User: How does an antibody grip a surface where acidic, basic and amide side chains crowd together, with few hydrophobic groups among them? My target is Peptidase M15A C-terminal domain-containing protein.

Target: MNNISQHITYREAIKSNTALRLNIDNSPSEYDMSNMRTLANKVFEPLRQWVGGPIKINSMFRCKELNSAIGGSSRSQHCEGRAMDIDDVFGHKTNAEMFNYIRENLDFDQMIWEFGDDKNPDWVHVSYKNERDNRNKCLKAYKRDGKTHYMQI

Starting Fv: VH: QVQLVQSGAEVKKPGASVKVSCKASGYTFTKYYISWVRQAPGQGLEWMGWIRPLSGRTSYNQKLQGRVTMTTDTSTSTAYMELRSLRSDDTAVYYCARKKGPRSPVFDYWGQGTLVTVSS VL: DIVMTQSPDSLAVSLGERATINCKSSQSLILIFFFLNYLTWYQQKPGQPPKLLIYWASKRASGVPDRFSGSGSGTDFTLTISSLQAEDVAVYYCQSRLSDVITFGQGTKLEIK

Predicted starting complex, target first:
Amino acid sequence: MNNISQHITYREAIKSNTALRLNIDNSPSEYDMSNMRTLANKVFEPLRQWVGGPIKINSMFRCKELNSAIGGSSRSQHCEGRAMDIDDVFGHKTNAEMFNYIRENLDFDQMIWEFGDDKNPDWVHVSYKNERDNRNKCLKAYKRDGKTHYMQI
Amino acid sequence: QVQLVQSGAEVKKPGASVKVSCKASGYTFTKYYISWVRQAPGQGLEWMGWIRPLSGRTSYNQKLQGRVTMTTDTSTSTAYMELRSLRSDDTAVYYCARKKGPRSPVFDYWGQGTLVTVSS
Amino acid sequence: DIVMTQSPDSLAVSLGERATINCKSSQSLILIFFFLNYLTWYQQKPGQPPKLLIYWASKRASGVPDRFSGSGSGTDFTLTISSLQAEDVAVYYCQSRLSDVITFGQGTKLEIK
């Protein structure tokens, strides 16, 4: 079965309207698949169980060409299947509630409060490496003069 | 039941080093960070740093001027704090404490404390 | 850096009366931590290590009597003991963090009047 986890399908993990529009092949390697399954089982599925309903995945795997096309960092963890962007579109918990649940209860490498305001981010970015290398680092992303900046939180 | 048991009191001269141990029991040692906090006589609490036992990754209070090293031995469930180049104002009770969660500032269990006296 | 300032530095309260201890942070915890007031209270009895009392500004730790309550948000926080008992004689510390750095208030000594 090519699914990433109980609640993440393969298609959902690689889906990108930008990749379709630009004819970019967004296919993960076996290495990327293994990383995505680890992230999903260590972070997403425990979170999903607590949320009690569907969570929107805005982005998970991004090949290097796709990542460059959308202006992502050359060191992006999405490029190895180690990161995902999740969103409260379905309304079972807010992005802020999901961020705080992950921060208080789960192990992760890096998590980002992505833009928004002081009450809710526009989405949550979370990554996972392994139990030894995970940093449990939290950042807030914000815009200044058209550029993205980060601060530790 | 969670327990943190620290090594005994120490008397040191200025310029020496001290290494305090903290043996954990009653929980999975590698699951929780260990923080170190000191308290000078009649003073409040001062955070020194934390360590993640599984990886050895640390974060230190910069006010200690790079004089502190924290380590763990996962085979014995023991955390260590070494403070070098001791000064008289390092005289304090040194505590180890367990963090409730990875990013949580909450210390849910504390060791009994280790008095370190620095005198000439 | 975040600065945690307690008031008063000490107080004496009669048995059975209400004790109130205040803590102010130099930066709003809501603005830093997005609706999670990372404000913790510890009780330190003479000769003992600190003991966790209240976390997230208002949640009592396991085994803490309900005469202890915490309140406040943003920059201003309060620990209240509704009916003081003899065993409540201690120094009380508030605590928070910014990034990796943990910061305690200077402490408030509570005595029986």

Reply: Polar groups give up water when buried, so a binder generally has to offer them replacement partners. All structures and binding outcomes here come from computation, with nothing measured in an assay. Numbering is sequential along each chain; binder residues carry VH or VL, and unprefixed residues belong to the target.

User: In the first round, do VH R103N, VL F34M and VL F35Q together tend to improve or spoil binding?

Reply: They improve predicted binding greatly, and this variant becomes the working design. The starting Fv has no reliable placement to compare contacts with. Now VH N103 rests against target R103 and hydrogen-bonds to the N136 backbone. VL M34 nestles against W113, K140 and I153, while VL Q35 bonds to the D118 backbone and touches K119. Removing an arginine beside target R103 may relieve repulsion, but this round cannot apportion credit.

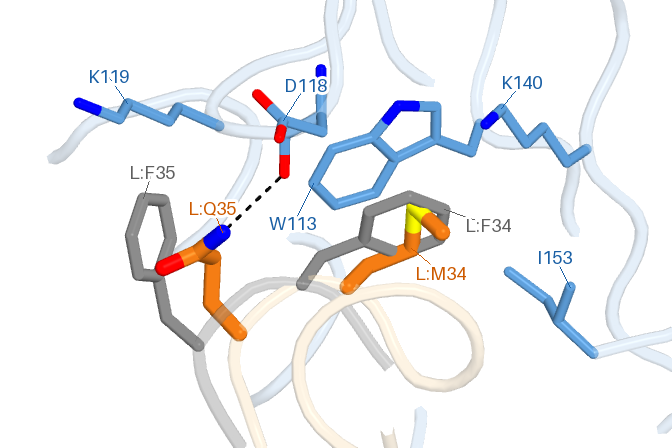
VL F34M and VL F35Q are shown with old side chains gray, new ones orange, and target W113, D118, K119, K140 and I153 blue. Dashes in these pictures mark polar contacts in a single prediction; the discussion ignores those that don't recur across predictions.

User: I only have budget for variants that improve binding. Does the reversion VL Q35F qualify?

Reply: It doesn't; predicted binding goes down, so VL Q35 stays. Phenylalanine cannot make glutamine's hydrogen bond to the D118 backbone and only grazes N100 and D118. Packing elsewhere against D118, R132 and N136 also disappears. This CDR-L1 position seems to suit a hydrogen-bond donor.

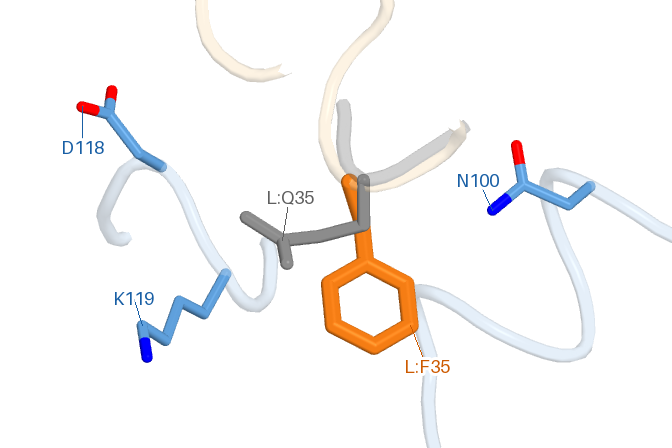
VL Q35F is shown beside target N100, D118 and K119.

User: Evaluate the effect of VL Y38Q on affinity.

Reply: Modelled affinity decreases, and the tyrosine is kept. From CDR-L1 it both lies against E104 and hydrogen-bonds to it, whereas glutamine merely brushes R103. The bonds from VL F33 to R103 and VL Q35 to D118 go too. Polarity alone apparently cannot replace the ring's reach and surface.

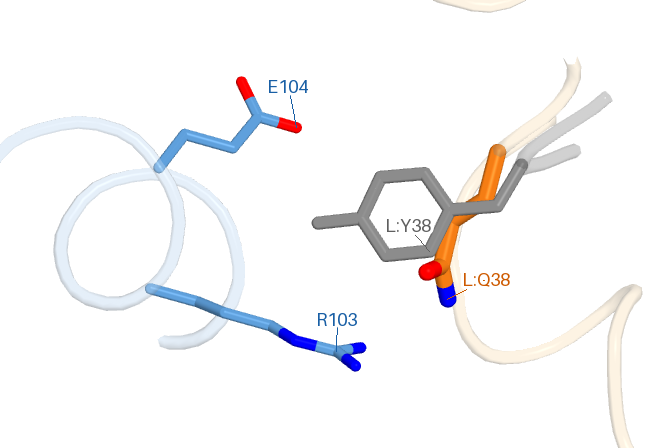
VL Y38Q appears with target R103 and E104.

User: Rank the combination of VH L54T, VH R57D and VL L31I against the working design.

Reply: The working design is predicted to bind far more strongly, and it stands. Its VH L54 contacts E131 and R132, VH R57 leans on R135, and VL L31 meets D118. The variant cannot be placed with confidence, so its contacts cannot tell us which substitution does the damage.

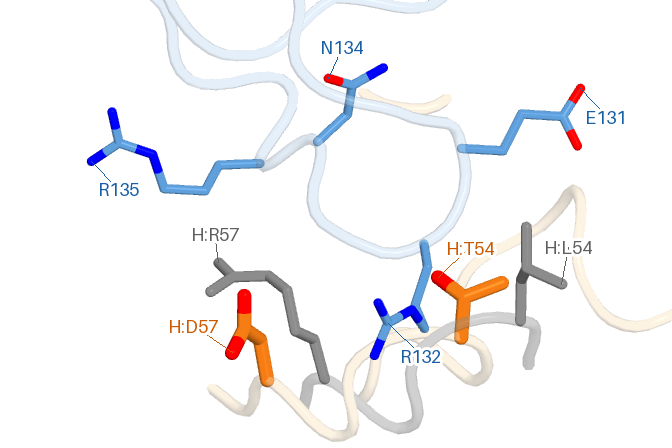
VH L54T and VH R57D are drawn with target E131, R132, N134 and R135.

User: Does VH L54I tend to improve or spoil binding?

Reply: It improves predicted binding and joins the working design. Like leucine, this CDR-H2 isoleucine sits against E131 and R132, with its backbone hydrogen-bonded to R132. The visible gain is nearby, where VH R52 adds a bond to N136. Branching closer to the backbone may settle the loop favorably.

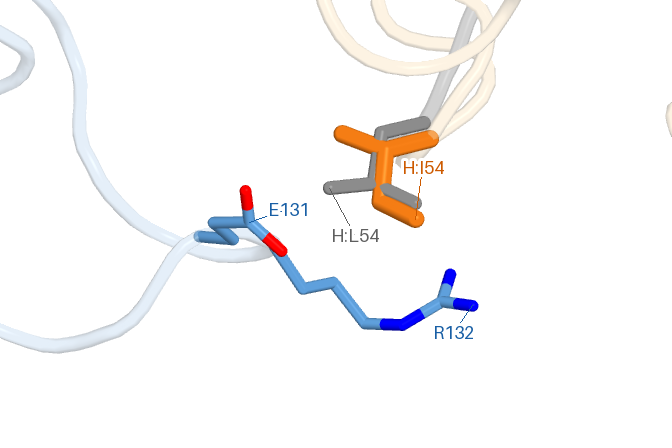
VH L54I is shown with target E131 and R132.

User: Do VH Y33Q, VL W56K and VL R97Q together earn a place in my budget?

Reply: They don't; computed binding falls, and none is kept. VH Y33 in CDR-H1 gives up its hydrogen bond to N136, and VH N103 switches from that residue's backbone to that of target R103. In CDR-L2, VL K56 trades tryptophan's packing and hydrogen bond with E104 for a salt bridge. In CDR-L3, VL Q97 removes a positive charge near R103 but makes no lasting contact. Better charge matching seemingly fails to cover the losses.

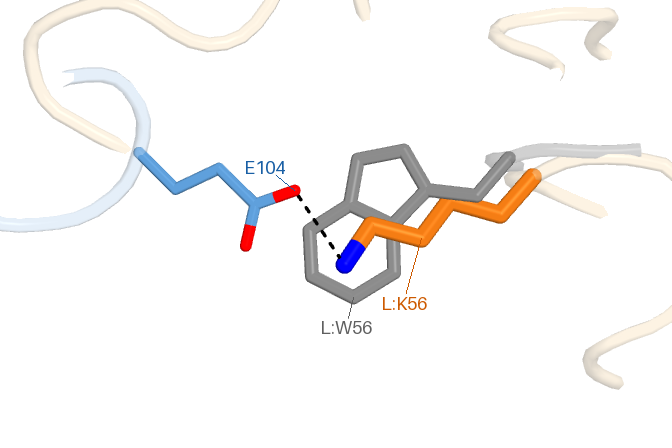
VL W56K appears beside target E104.

User: What does VH R52N do to affinity?

Reply: Predicted affinity decreases, so arginine remains. It forms a salt bridge with D107 and hydrogen-bonds to N136 and the backbones of E131 and N134. Asparagine, probably too short to span this network, scarcely reaches N134. Contacts elsewhere with N100, N136 and I153 also drop away.

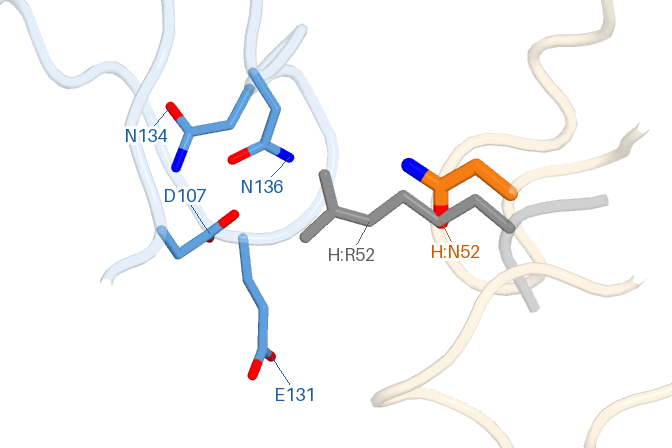
VH R52N is drawn among target D107, E131, N134 and N136.

User: Which binds more strongly, the working design or a variant with VH Y33T, VH R57E and VL I32V?

Reply: The working design, by a wide predicted margin, so it carries on. VH T33 lacks tyrosine's bond to N136, VH E57 only skims R135 where arginine packs, and VL V32 loses a faint touch on I153. Despite new bonds to target R103, VH R52 lets go of E131, N134 and N136. The combination appears to loosen the hold on that target loop.

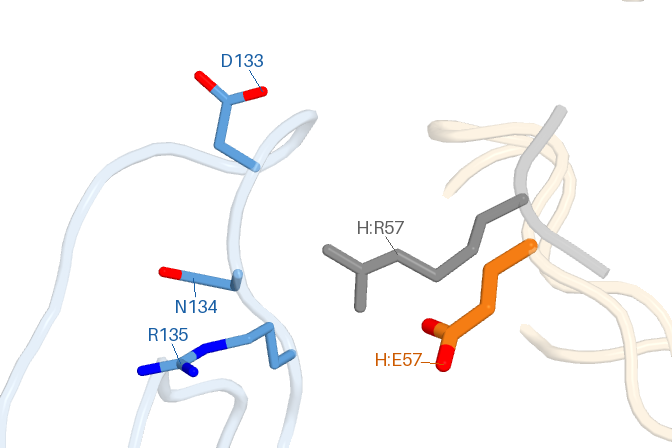
VH R57E is shown near target D133, N134 and R135.

User: Does VH R57Q alone help or harm binding?

Reply: It harms predicted binding and is dropped. Arginine lies along R135, while glutamine finds no stable partner. VH R52 also exchanges its bond to N136 for one to the R132 backbone. Arginines can stack despite their like charges, which may explain the value of the original pairing.

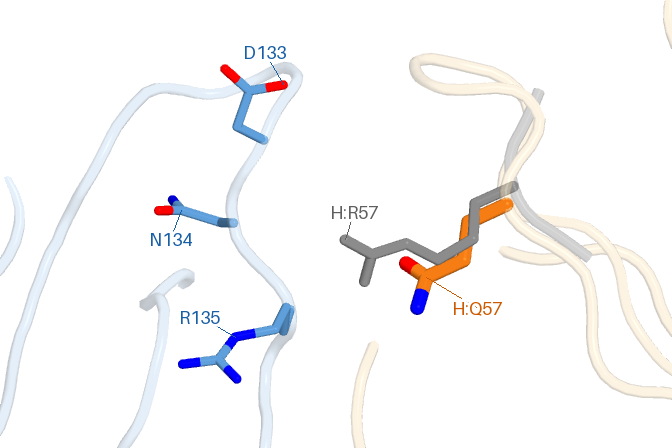
VH R57Q appears with target D133, N134 and R135.

User: Does VH R57W qualify as an improvement worth paying for?

Reply: No; expected binding goes down sharply, and VH R57 stays. Tryptophan spreads across D133 and N134 as well as R135, while VH R52 loses its bond to N136. A bulky ring may suit this polar loop poorly, though the contacts don't explain so large a drop.

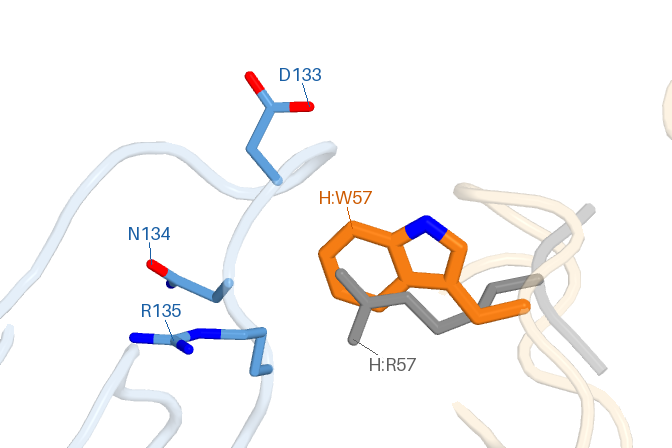
VH R57W is drawn beside target D133, N134 and R135.

User: Evaluate VH R52K for its effect on affinity.

Reply: There is no discernible effect on predicted affinity, and the working design keeps arginine. Lysine preserves the bonds to the E131 and N134 backbones, but not the D107 salt bridge or the N136 bond, and some contacts elsewhere lapse. Set beside asparagine, this suggests that what matters is a long, positive donor reaching those backbone carbonyls.

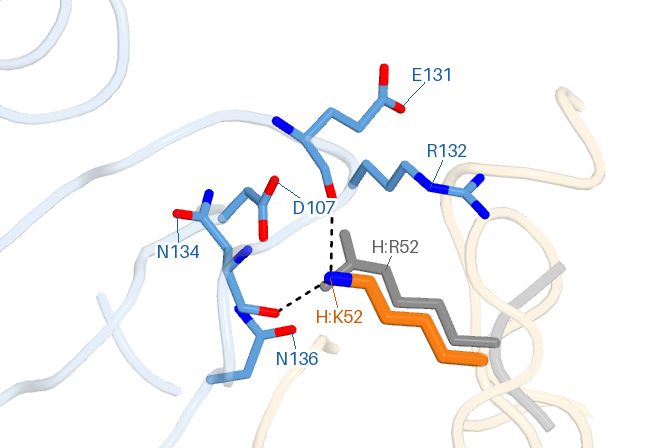
VH R52K is shown among target D107, E131, R132, N134 and N136.

User: Rank VH N103V against the working design.

Reply: The working design is stronger in the predictions and is retained. In CDR-H3, valine touches target R103, F108, N136 and C138, but forfeits asparagine's hydrogen bond to the N136 backbone. VH R52 loses its bond to E131, and VL F33 its bond to R103. Wider packing seems a poor exchange for these polar links.

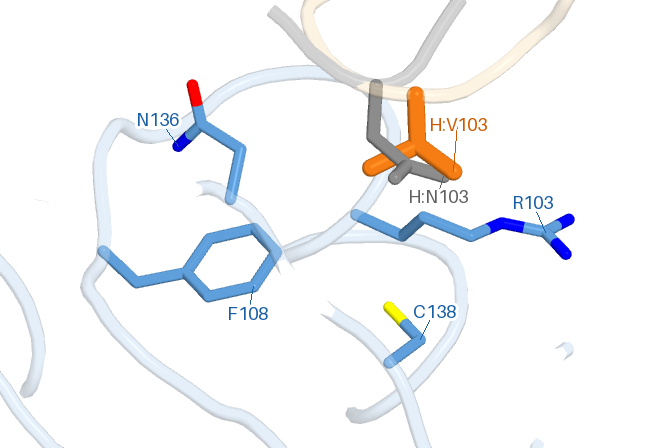
VH N103V appears with target R103, F108, N136 and C138.

User: Do VH R57I, VL W56F and VL S99R together improve or spoil binding?

Reply: They spoil it in the model, and none carries forward. VH I57 loses arginine's contact with R135. VL F56 still lies against E104 but cannot donate tryptophan's hydrogen bond, and VL R99 replaces serine's bond to Q152 with simple packing. CDR-H3 gains contacts while other loops shed them, and no single substitution can be blamed.

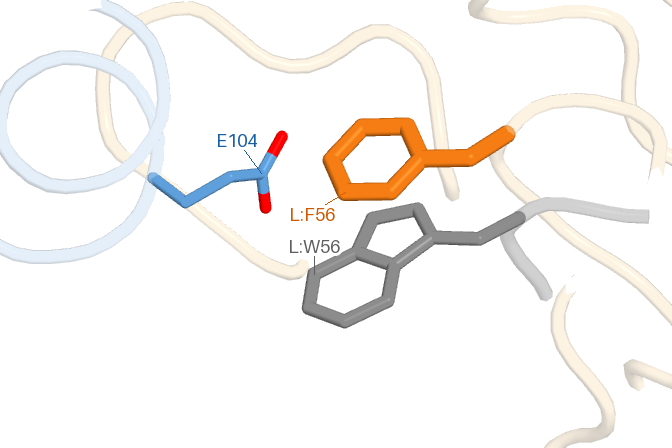
VL W56F is drawn next to target E104.

User: Does VH G101R qualify for my budget?

Reply: It qualifies; predicted binding goes up, and it enters the working design. Glycine makes no persistent contact, whereas arginine reaches from CDR-H3 to hydrogen-bond with the backbones of target R103, E104 and L106, resting against E104 and N105. It plausibly caps the carbonyls exposed at this helix end, outweighing losses that include the bonds from VH R52 to N136 and VL W56 to E104.

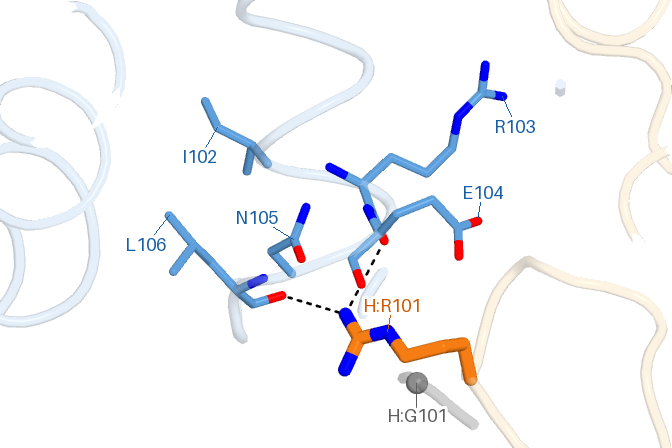
VH G101R is shown with target I102, R103, E104, N105 and L106.

User: Evaluate the combined effect of VH R57E, VH P102T and VL L31R.

Reply: Computed affinity decreases steeply, so all are discarded. The original side chains contact R135, N136 and D118, respectively, and no replacement holds on to the target. VH R101 also loses part of its grip. Putting glutamate near R135 and arginine near D118 looks complementary, yet neither forms a salt bridge.

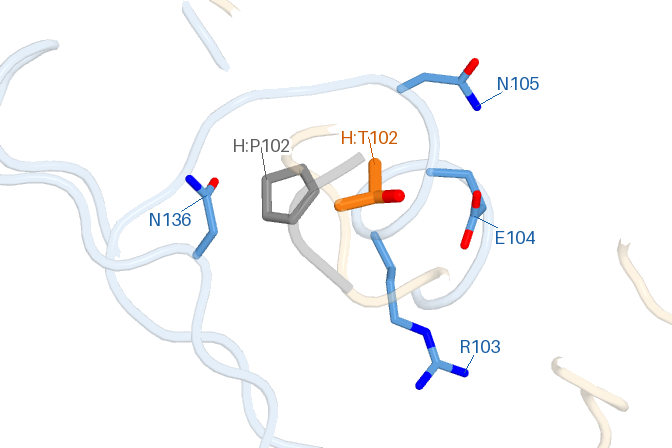
VH P102T appears near target R103, E104, N105 and N136.

User: Which binds more strongly, VL M34F or the working design?

Reply: The working design is predicted to, so methionine stays. Both side chains contact W113, D118, K140 and I153, but with phenylalanine the position's backbone bond to N100 disappears, and VL Q35 shifts its bond from the D118 backbone to that of K119. Flexible methionine probably fits this patch with less disturbance to CDR-L1.

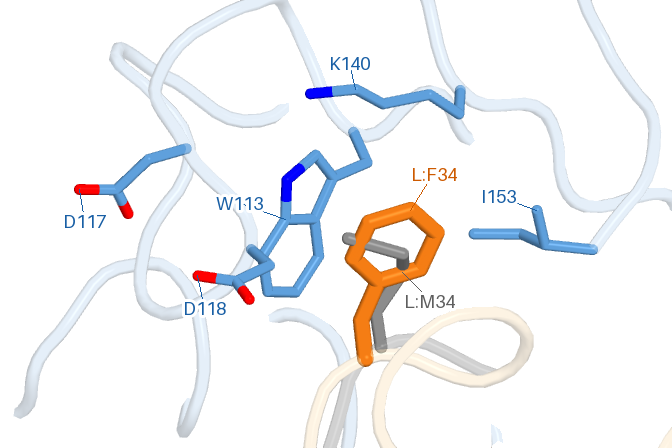
VL M34F is drawn among target W113, D117, D118, K140 and I153.

User: Which design is best overall?

Reply: The one carrying VH L54I, VH G101R, VH R103N, VL F34M and VL F35Q. It has a confidently modelled interface and is predicted to bind far better than the start.

Final Fv: VH: QVQLVQSGAEVKKPGASVKVSCKASGYTFTKYYISWVRQAPGQGLEWMGWIRPISGRTSYNQKLQGRVTMTTDTSTSTAYMELRSLRSDDTAVYYCARKKRPNSPVFDYWGQGTLVTVSS VL: DIVMTQSPDSLAVSLGERATINCKSSQSLILIFMQLNYLTWYQQKPGQPPKLLIYWASKRASGVPDRFSGSGSGTDFTLTISSLQAEDVAVYYCQSRLSDVITFGQGTKLEIK

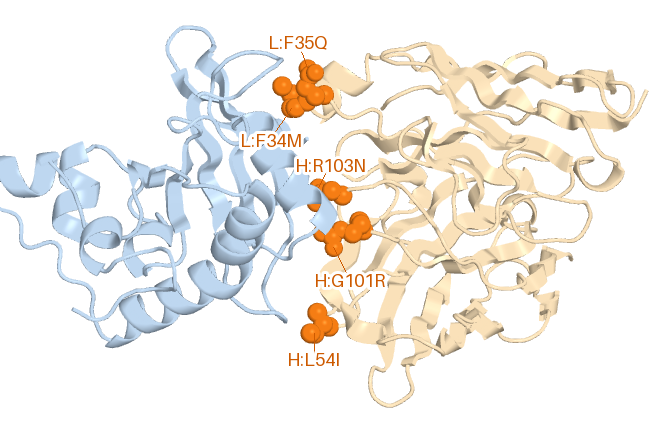
The whole final complex shows the target in pale blue and the binder in pale orange, with side chains that differ from the start as orange spheres.

User: What does this target want from a binder?

Reply: The predictions favor side chains that donate hydrogen bonds to its exposed backbone: arginine at VH 101 for the helix end, asparagine at VH 103 for N136, glutamine at VL 35 for D118, and arginine or lysine at VH 52 for E131 and N134. At VH 57, beside R135, every variant lacking arginine fares worse.

Around those bonds, they favor well-fitted packing: isoleucine at VH 54 against E131 and R132, flexible methionine at VL 34 against the W113 patch, and tyrosine at VL 38 against R103 and E104. VL W56 and VL S99 also meet the target, though no round isolates their contributions.

They disfavor the aromatic replacements at VH 57, VL 34 and VL 35, the short amides at VH 52 and VL 38, and trading the hydrogen bond at VH 103 for hydrophobic contact. On this surface, neither touching more residues nor placing an opposite charge nearby is enough to raise predicted affinity.